The target was a DUF982 domain-containing protein from Phyllobacterium, and the sequence used may represent a single domain of it. Its binding site lay mainly on two helical stretches, where nonpolar side chains sat among acidic ones, and extended onto loops, including the N-terminal segment.

Target sequence: MSMEFPSVTIQTYHSGKSRNVTSVPEAAEVLLMNWPVHDGAKLKVARQLCLDALDGKTTITQARAAFIEAAKEAGVFVDYSKRR

Starting minibinder, 93 residues: SKEEEALKKLVEIFREYANNNEEIVNRGARLLSNALNYYVEEKPGLKTPEELGKHLGYIAVLVLIQSPKINISPEEAEELIKKFMKAVKEVFQ

Here is the predicted structure of the unmutated complex.
């Protein structure tokens, strides 16, 4: 059904700009097409859990959490909670 | 519907690269159906048909890479993605 989740902000490593990711399909896109690292344990888990969420084998919440961990691993995670 | 027409074409392409393995084909079909439905029904216009085909192609490749019975080369992956892009573009434009 809905594959949307609360926004996760990442920096795009090439330009210093940021992107808000709000869904499992979008997270999968970012992890597959433009991710700044090739070999990450968290990246591998995030790719797996995003596909599993698309397949109905895991929750949207678990996929989002895995995406955040991959973003932290790659150094691109933006944590707005510390600013507020 | 165009969504059903696109899915049929994409699954036909995917089956060739999945070596007719029905378990892999069925998983690919579910993932492609759900992603296609999201971009066609929930977020229409978010992607051009070409962008959508490329994204669906990457999903398909990842399914194949994760399958222990499938050994897909970089060249075959690029071919699959191009076929997905062409098929989606043809259906939606």
């Amino acid at each position: 059904m809905s594959m949307e989740f609360p926004s996760v902000t990442i920096q795009t490593y090439h330009s210093g700009k940021s992107r808000n990711v709000t869904s499992v399909p979008e997270a999968a896109e970012v992890l597959l097409m433009n991710w700044p690292v090739h070999d990450g344990a968290k990246l591998k888990v995030a790719r797996q859990l995003c596909l599993d969420a698309l397949d109905g084998k895991t929750t949207i919440t678990q996929a989002r959490a895995a995406f955040i961990e991959a973003a932290k691993e790659a150094g691109v995670f933006v944590d707005y909670s510390k600013r507020r | 519907s165009k969504e059903e027409e696109a899915l049929k074409k994409l699954v036909e392409i995917f089956r060739e690269y999945a070596n007719n393995n029905e378990e892999i084909v069925n998983r690919g079909a579910r993932l492609l159906s759900n992603a296609l439905n999201y971009y066609v029904e929930e977020k229409p216009g978010l992607k051009t048909p070409e962008e959508l085909g490329k994204h669906l192609g990457y999903i398909a490749v990842l399914v194949l890479i994760q399958s222990p019975k499938i050994n897909i080369s970089p060249e075959e992956a690029e071919e699959l993605i191009k076929k997905f892009m062409k098929a989606v573009k043809e259906v939606f434009q």

All structures and effects on binding described here were computed, and none was measured. In the starting model, binder helix 2 ran from target Asp52 and Asp55 across Leu54 to Pro25, while binder helix 3 covered target Glu29, Leu32, Met33 and Leu51. Each design carried one mutation of the best binder so far, termed the incumbent, and was compared with it.

Arg30Asn, in binder helix 2, left computed binding about the same. The arginine had formed a salt bridge with target Asp55 while lying near the positive charge of target Lys57. Asparagine hydrogen-bonded to Asp55 instead, so the loss of an attraction may have been offset by relief of a repulsion.

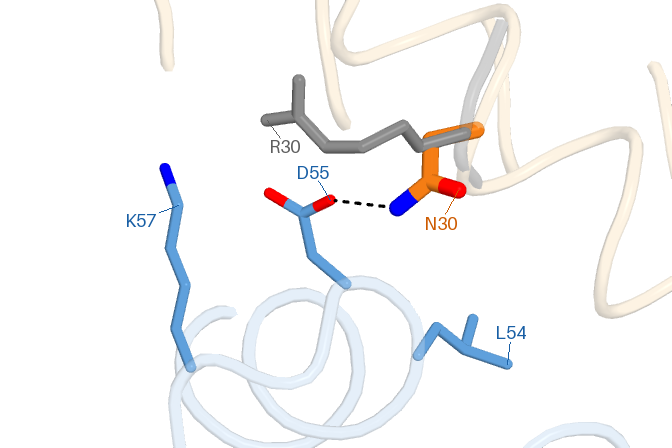
Arg30Asn beside target Leu54, Asp55 and Lys57, with the old side chain in gray, the new one in orange and target residues in blue. Each close-up shows one of several predicted models, with close polar atoms joined by dashes; the text follows the consensus of the predictions, so the two can differ.

The neighbouring mutation Leu31Ala also made no appreciable difference to predicted binding. Leucine had rested against target Leu51, Leu54 and Asp55, whereas alanine reached only Leu54. A large nonpolar side chain therefore seemed dispensable here.

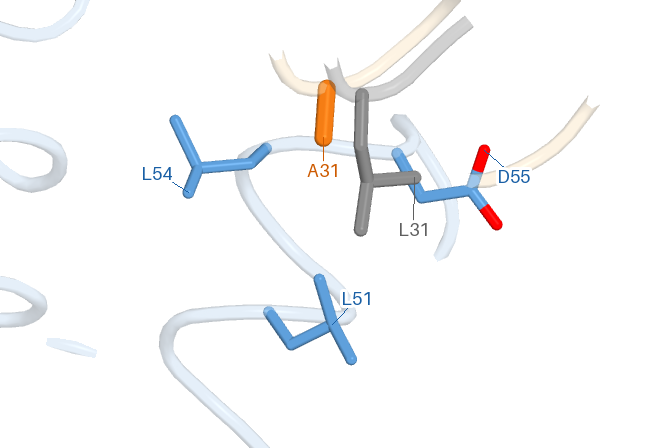
Leu31Ala with target Leu51, Leu54 and Asp55.

With Leu31Arg, computed binding again held steady. Arginine preserved the leucine's packing, hydrogen-bonded to the backbone of target Leu51 and formed salt bridges with target Asp52 and Asp55. Binder Arg27, however, lost its bridges to those aspartates, suggesting that one arginine had merely taken over from another.

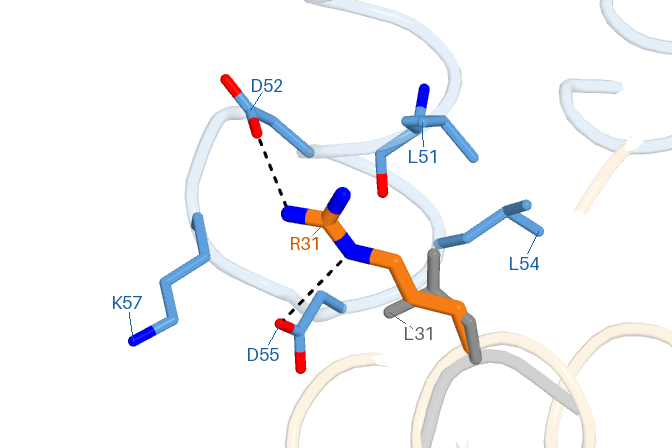
Leu31Arg among target Leu51, Asp52, Leu54, Asp55 and Lys57.

Arg27Lys, also in helix 2, was predicted to be neutral for binding. Although lysine kept the positive charge, it gave up the salt bridges to target Asp52 and Asp55 and only grazed Asp55. Contacts elsewhere were both gained and lost, which may have masked any cost.

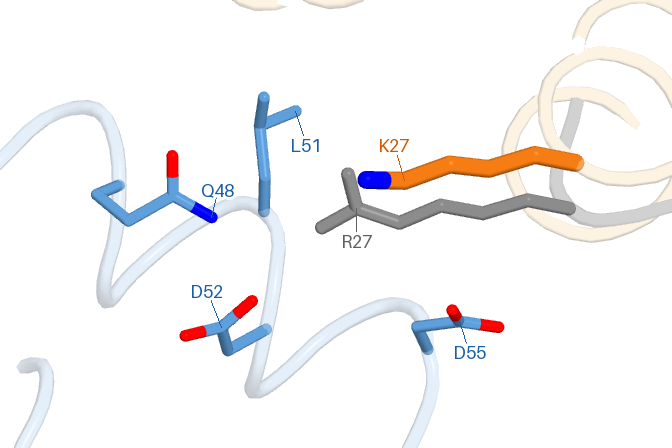
Arg27Lys near target Gln48, Leu51, Asp52 and Asp55.

Tyr39Phe removed a hydroxyl group further along helix 2 and left predicted binding essentially unchanged. Either ring lay against target Pro25, so the hydroxyl appeared to contribute little. The starting design remained the incumbent.

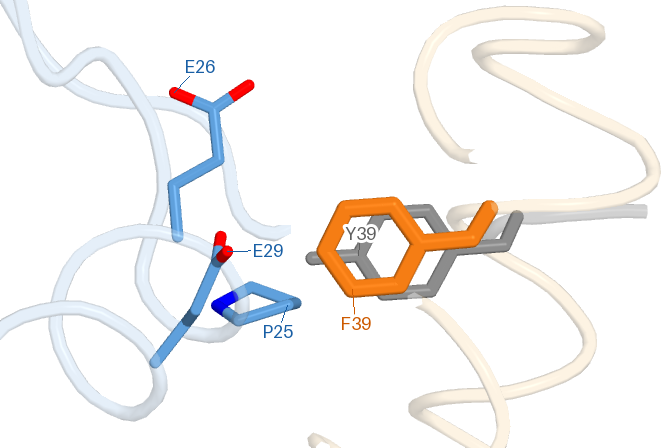
Tyr39Phe with target Pro25, Glu26 and Glu29.

Ala35Val, in the middle of helix 2, was predicted to improve binding. Alanine had made no lasting contact with the target, but valine reached target Leu54. Its branched, nonpolar side chain probably filled spare room beside that leucine, outweighing the loss of a hydrogen bond between binder Gln66 and target Gln48. This design became the incumbent.

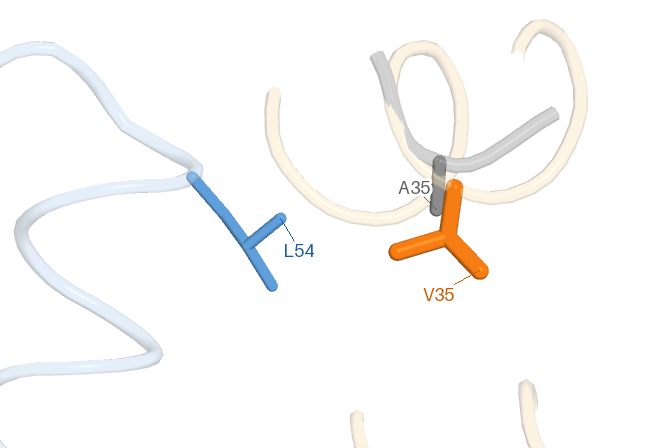
Ala35Val beside target Leu54.

With Tyr38Arg, about a turn further on, computed binding went down sharply. Tyrosine had hydrogen-bonded to target Ser23 and lain against Ser23 and Pro25, whereas arginine only brushed target Ser2, Met3 and Leu54. The binder shifted on the target: its Leu31 lost contact with target Leu51, and its Asn34 and Val35 lost their hold on target Leu54. The aromatic ring thus seemed to seat helix 2 in a way that a flexible, charged chain could not, and Tyr38 was kept.

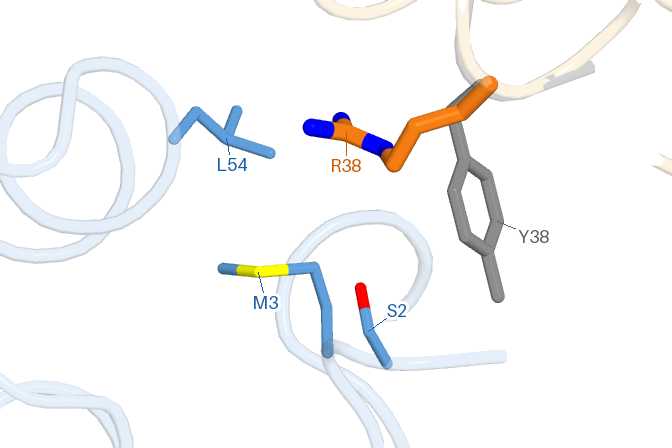
Tyr38Arg with target Ser2, Met3 and Leu54, the old binder being superimposed on the new pose.

Tyr58Ala, in binder helix 3, raised computed binding. Tyrosine had contacted target Leu32 and Met33, while alanine sat against Glu29 and Met33. Binder Val61 now reached target Leu32, binder His55 rearranged its packing, and binder Tyr38 moved its hydrogen bond from target Ser23 to Glu4. Removing the bulky ring may have let helix 3 settle more comfortably on the target. The mutation was carried forward with Ala35Val.

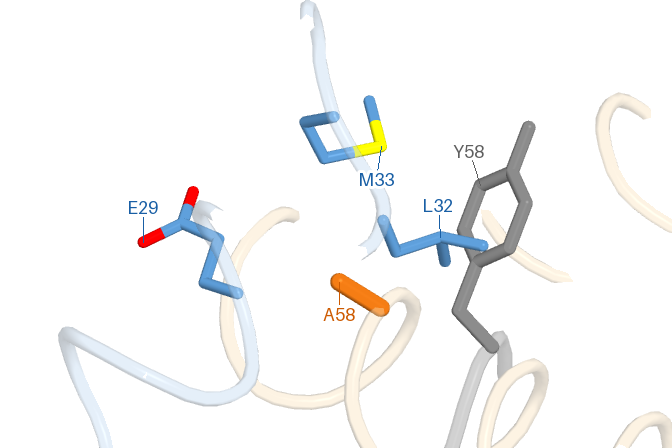
Tyr58Ala facing target Glu29, Leu32 and Met33.

When His55Ala was introduced one turn earlier in helix 3, computed binding went up again. Histidine had packed against target Pro25 and Glu29, hydrogen-bonding to Glu29 and to the backbone of Pro25, whereas alanine scarcely reached Glu29. These lost contacts did not explain the gain. Possibly burying the polar ring had cost more than its bonds returned, or alanine suited the helix better. The incumbent now carried Val35, Ala55 and Ala58.

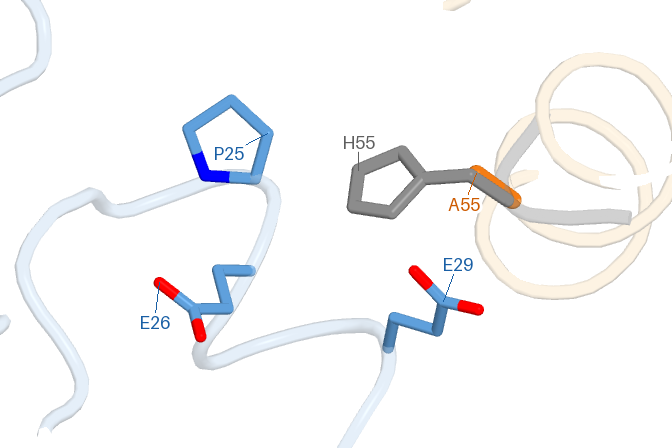
His55Ala with target Pro25, Glu26 and Glu29.

Lys54Gln, at the adjacent position, had little effect on predicted binding and was not retained. Like lysine, glutamine leaned on target Met33, and it added a hydrogen bond to target Glu29. Such a bond may bring little when water can satisfy the same groups.

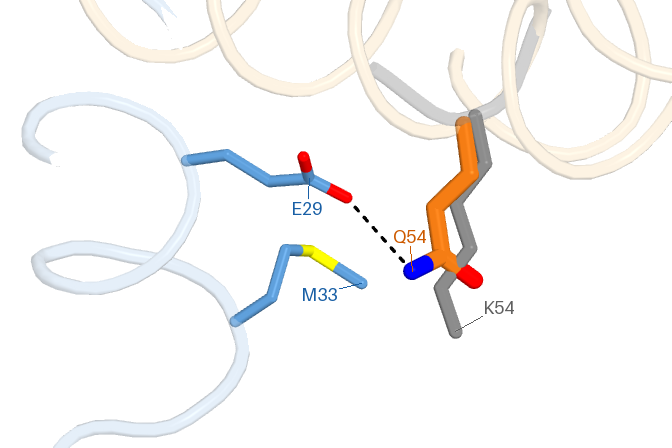
Lys54Gln beside target Glu29 and Met33.

In the binder loop after helix 2, Lys43Met left computed binding level. A salt bridge with target Glu4 gave way to packing against the same residue, suggesting that the charge pair was not essential.

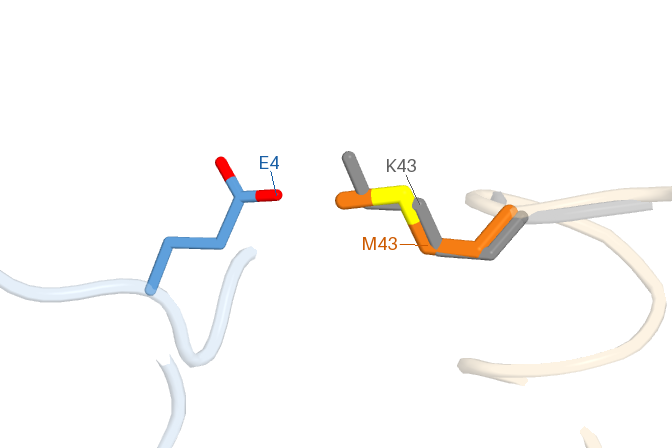
Lys43Met next to target Glu4.

Ile59Leu, in helix 3, was predicted neither to improve nor to impair binding. Isoleucine had made only glancing contact with target Pro25, Ala28, Leu51 and Leu54, and leucine was similarly marginal beside Leu51 and Leu54. Moving the branch point of the side chain produced no firm packing.

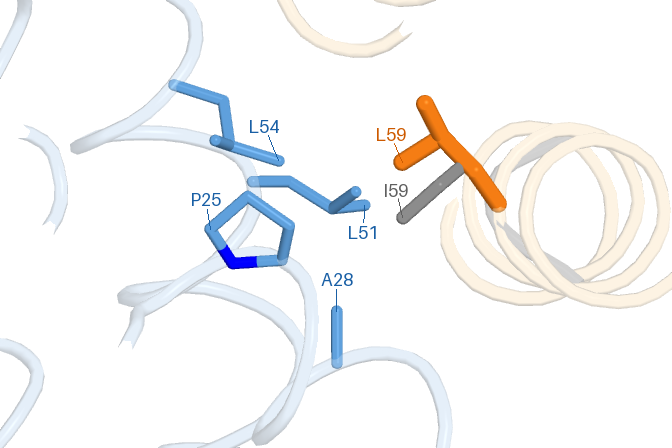
Ile59Leu among target Pro25, Ala28, Leu51 and Leu54.

Computed binding was likewise indifferent to Glu42Phe, at the end of helix 2. In the incumbent, glutamate only skimmed target Met1, and phenylalanine found no stable partner on the target. The position was probably too peripheral for an added nonpolar ring to matter.

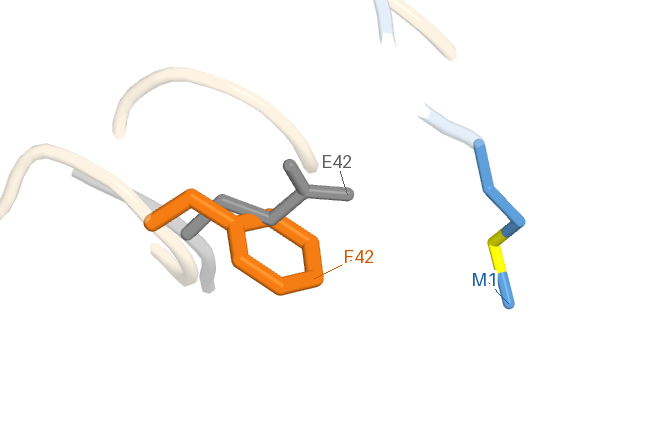
Glu42Phe with target Met1.

Gln66His, in helix 3, gave about the same predicted binding as the incumbent. Histidine kept the glutamine's packing against target Gln48 and Leu51 and extended it to Arg47, but the broader contact brought no evident advantage. Gln66 stayed in place.

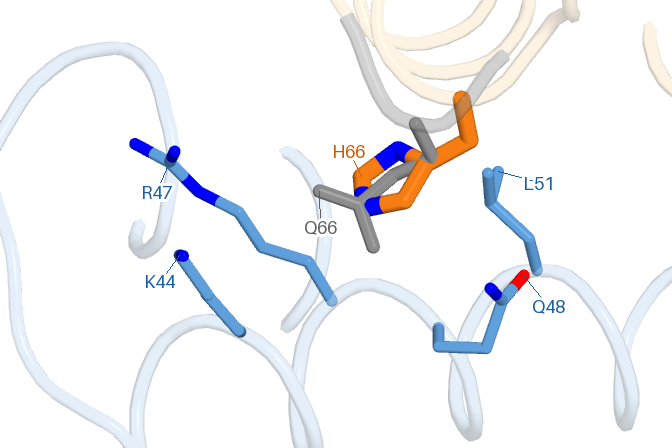
Gln66His near target Lys44, Arg47, Gln48 and Leu51.

Ala58Tyr, which restored the original tyrosine in a binder now carrying Ala55, was predicted to impair binding. The ring added target Leu32 to the alanine's contacts with Glu29 and Met33, but binder Lys54 and Ile81 both lost touch with target Met33. Tyrosine had thus fared worse than alanine with either residue at binder position 55, consistent with its bulk hindering the fit of other binder side chains. Ala58 was retained.

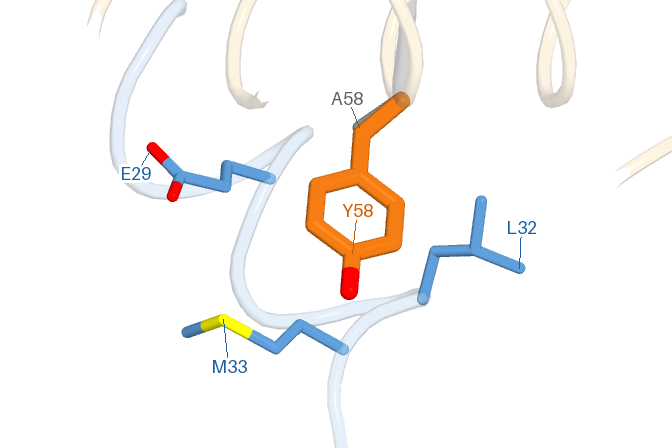
Ala58Tyr facing target Glu29, Leu32 and Met33.

Back in helix 2, Arg27Asn caused no clear change in computed binding. A hydrogen bond to target Asp55 replaced the salt bridges to Asp52 and Asp55, and binder Gln66 regained its hydrogen bond to target Gln48. The arginine had also been close to target Lys57, which may have reduced the value of its charge.

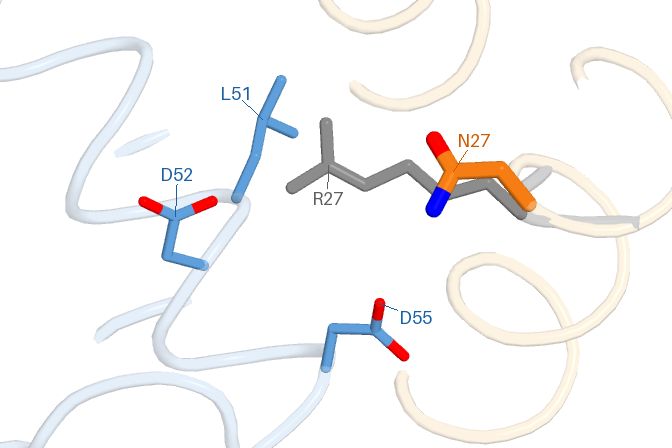
Arg27Asn with target Leu51, Asp52 and Asp55.

Arg27Lys, now made in the triply mutated incumbent, once more left predicted binding where it was. Lysine lost the arginine's salt bridges and only lightly touched target Gln48 and Asp55, while binder Gln66 again hydrogen-bonded to Gln48. The bridges from position 27 seemed dispensable in both backgrounds.

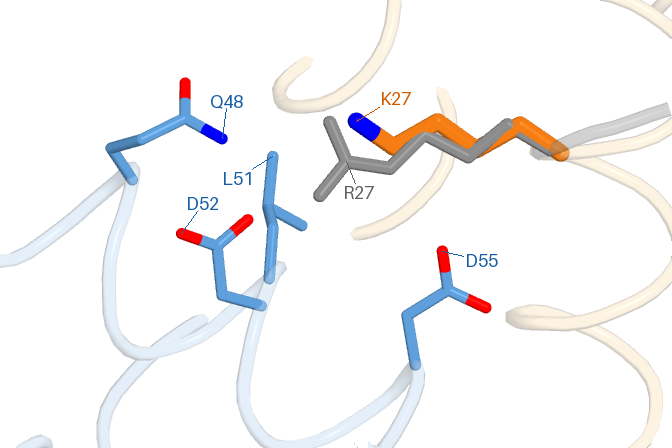
Arg27Lys beside target Gln48, Leu51, Asp52 and Asp55.

Arg30Met, a turn away, kept computed binding at about the incumbent's level and was not adopted. Methionine rested against target Asp55, with neither the arginine's salt bridge to that residue nor its like charge near target Lys57. As with asparagine, the two electrostatic changes may have roughly cancelled.

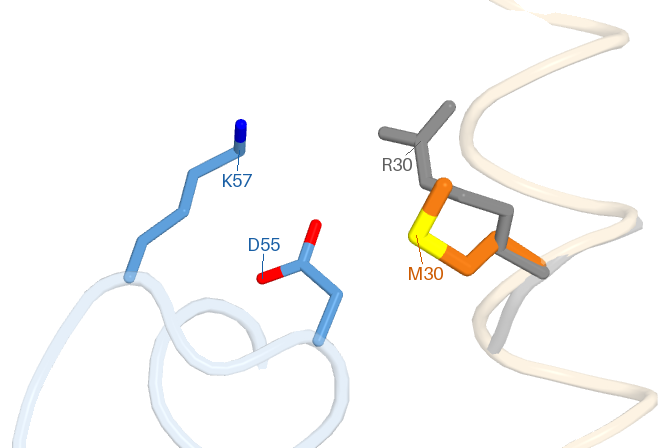
Arg30Met with target Asp55 and Lys57.

The best design overall combined Ala35Val, His55Ala and Tyr58Ala. Its predicted binding was far better than that of the starting design, and its interface was modelled with confidence.

Its sequence was: SKEEEALKKLVEIFREYANNNEEIVNRGARLLSNVLNYYVEEKPGLKTPEELGKALGAIAVLVLIQSPKINISPEEAEELIKKFMKAVKEVFQ

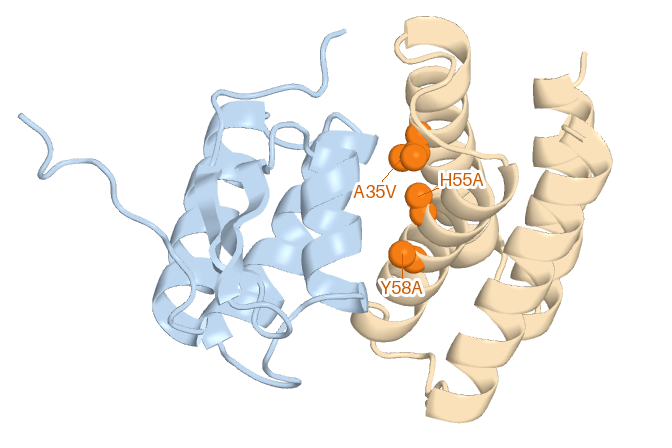
The whole final complex, with the target in pale blue, the binder in pale orange and the side chains changed by Ala35Val, His55Ala and Tyr58Ala as orange spheres.

Taken together, the predictions favored a binder whose helices 2 and 3 fitted closely over target Pro25, Leu32, Met33, Leu51 and Leu54. On binder helix 2, they favored a compact nonpolar residue, valine, at position 35 against target Pro25 and Leu54, and tyrosine at position 38, spanning target Met3, Glu4, Ser23 and Pro25. On binder helix 3, they favored small side chains at positions 55 and 58, opposite target Glu29. In the best design, binder Val61, Leu62 and Val63 covered the patch around target Leu32 and Leu51, binder Ile81 met target Met33, and binder Asn34 hydrogen-bonded to the backbone of target Leu54, although none of these positions was varied.

Binder positions 27, 30, 31, 39, 42, 43, 54, 59 and 66 tolerated the single mutations tried, and adding or removing salt bridges there did little to computed binding. The changes to avoid, according to the predictions, were replacing the ring of binder Tyr38 with a flexible, charged arginine and placing bulky rings at binder positions 55 and 58, even where those rings offered more contact with the target.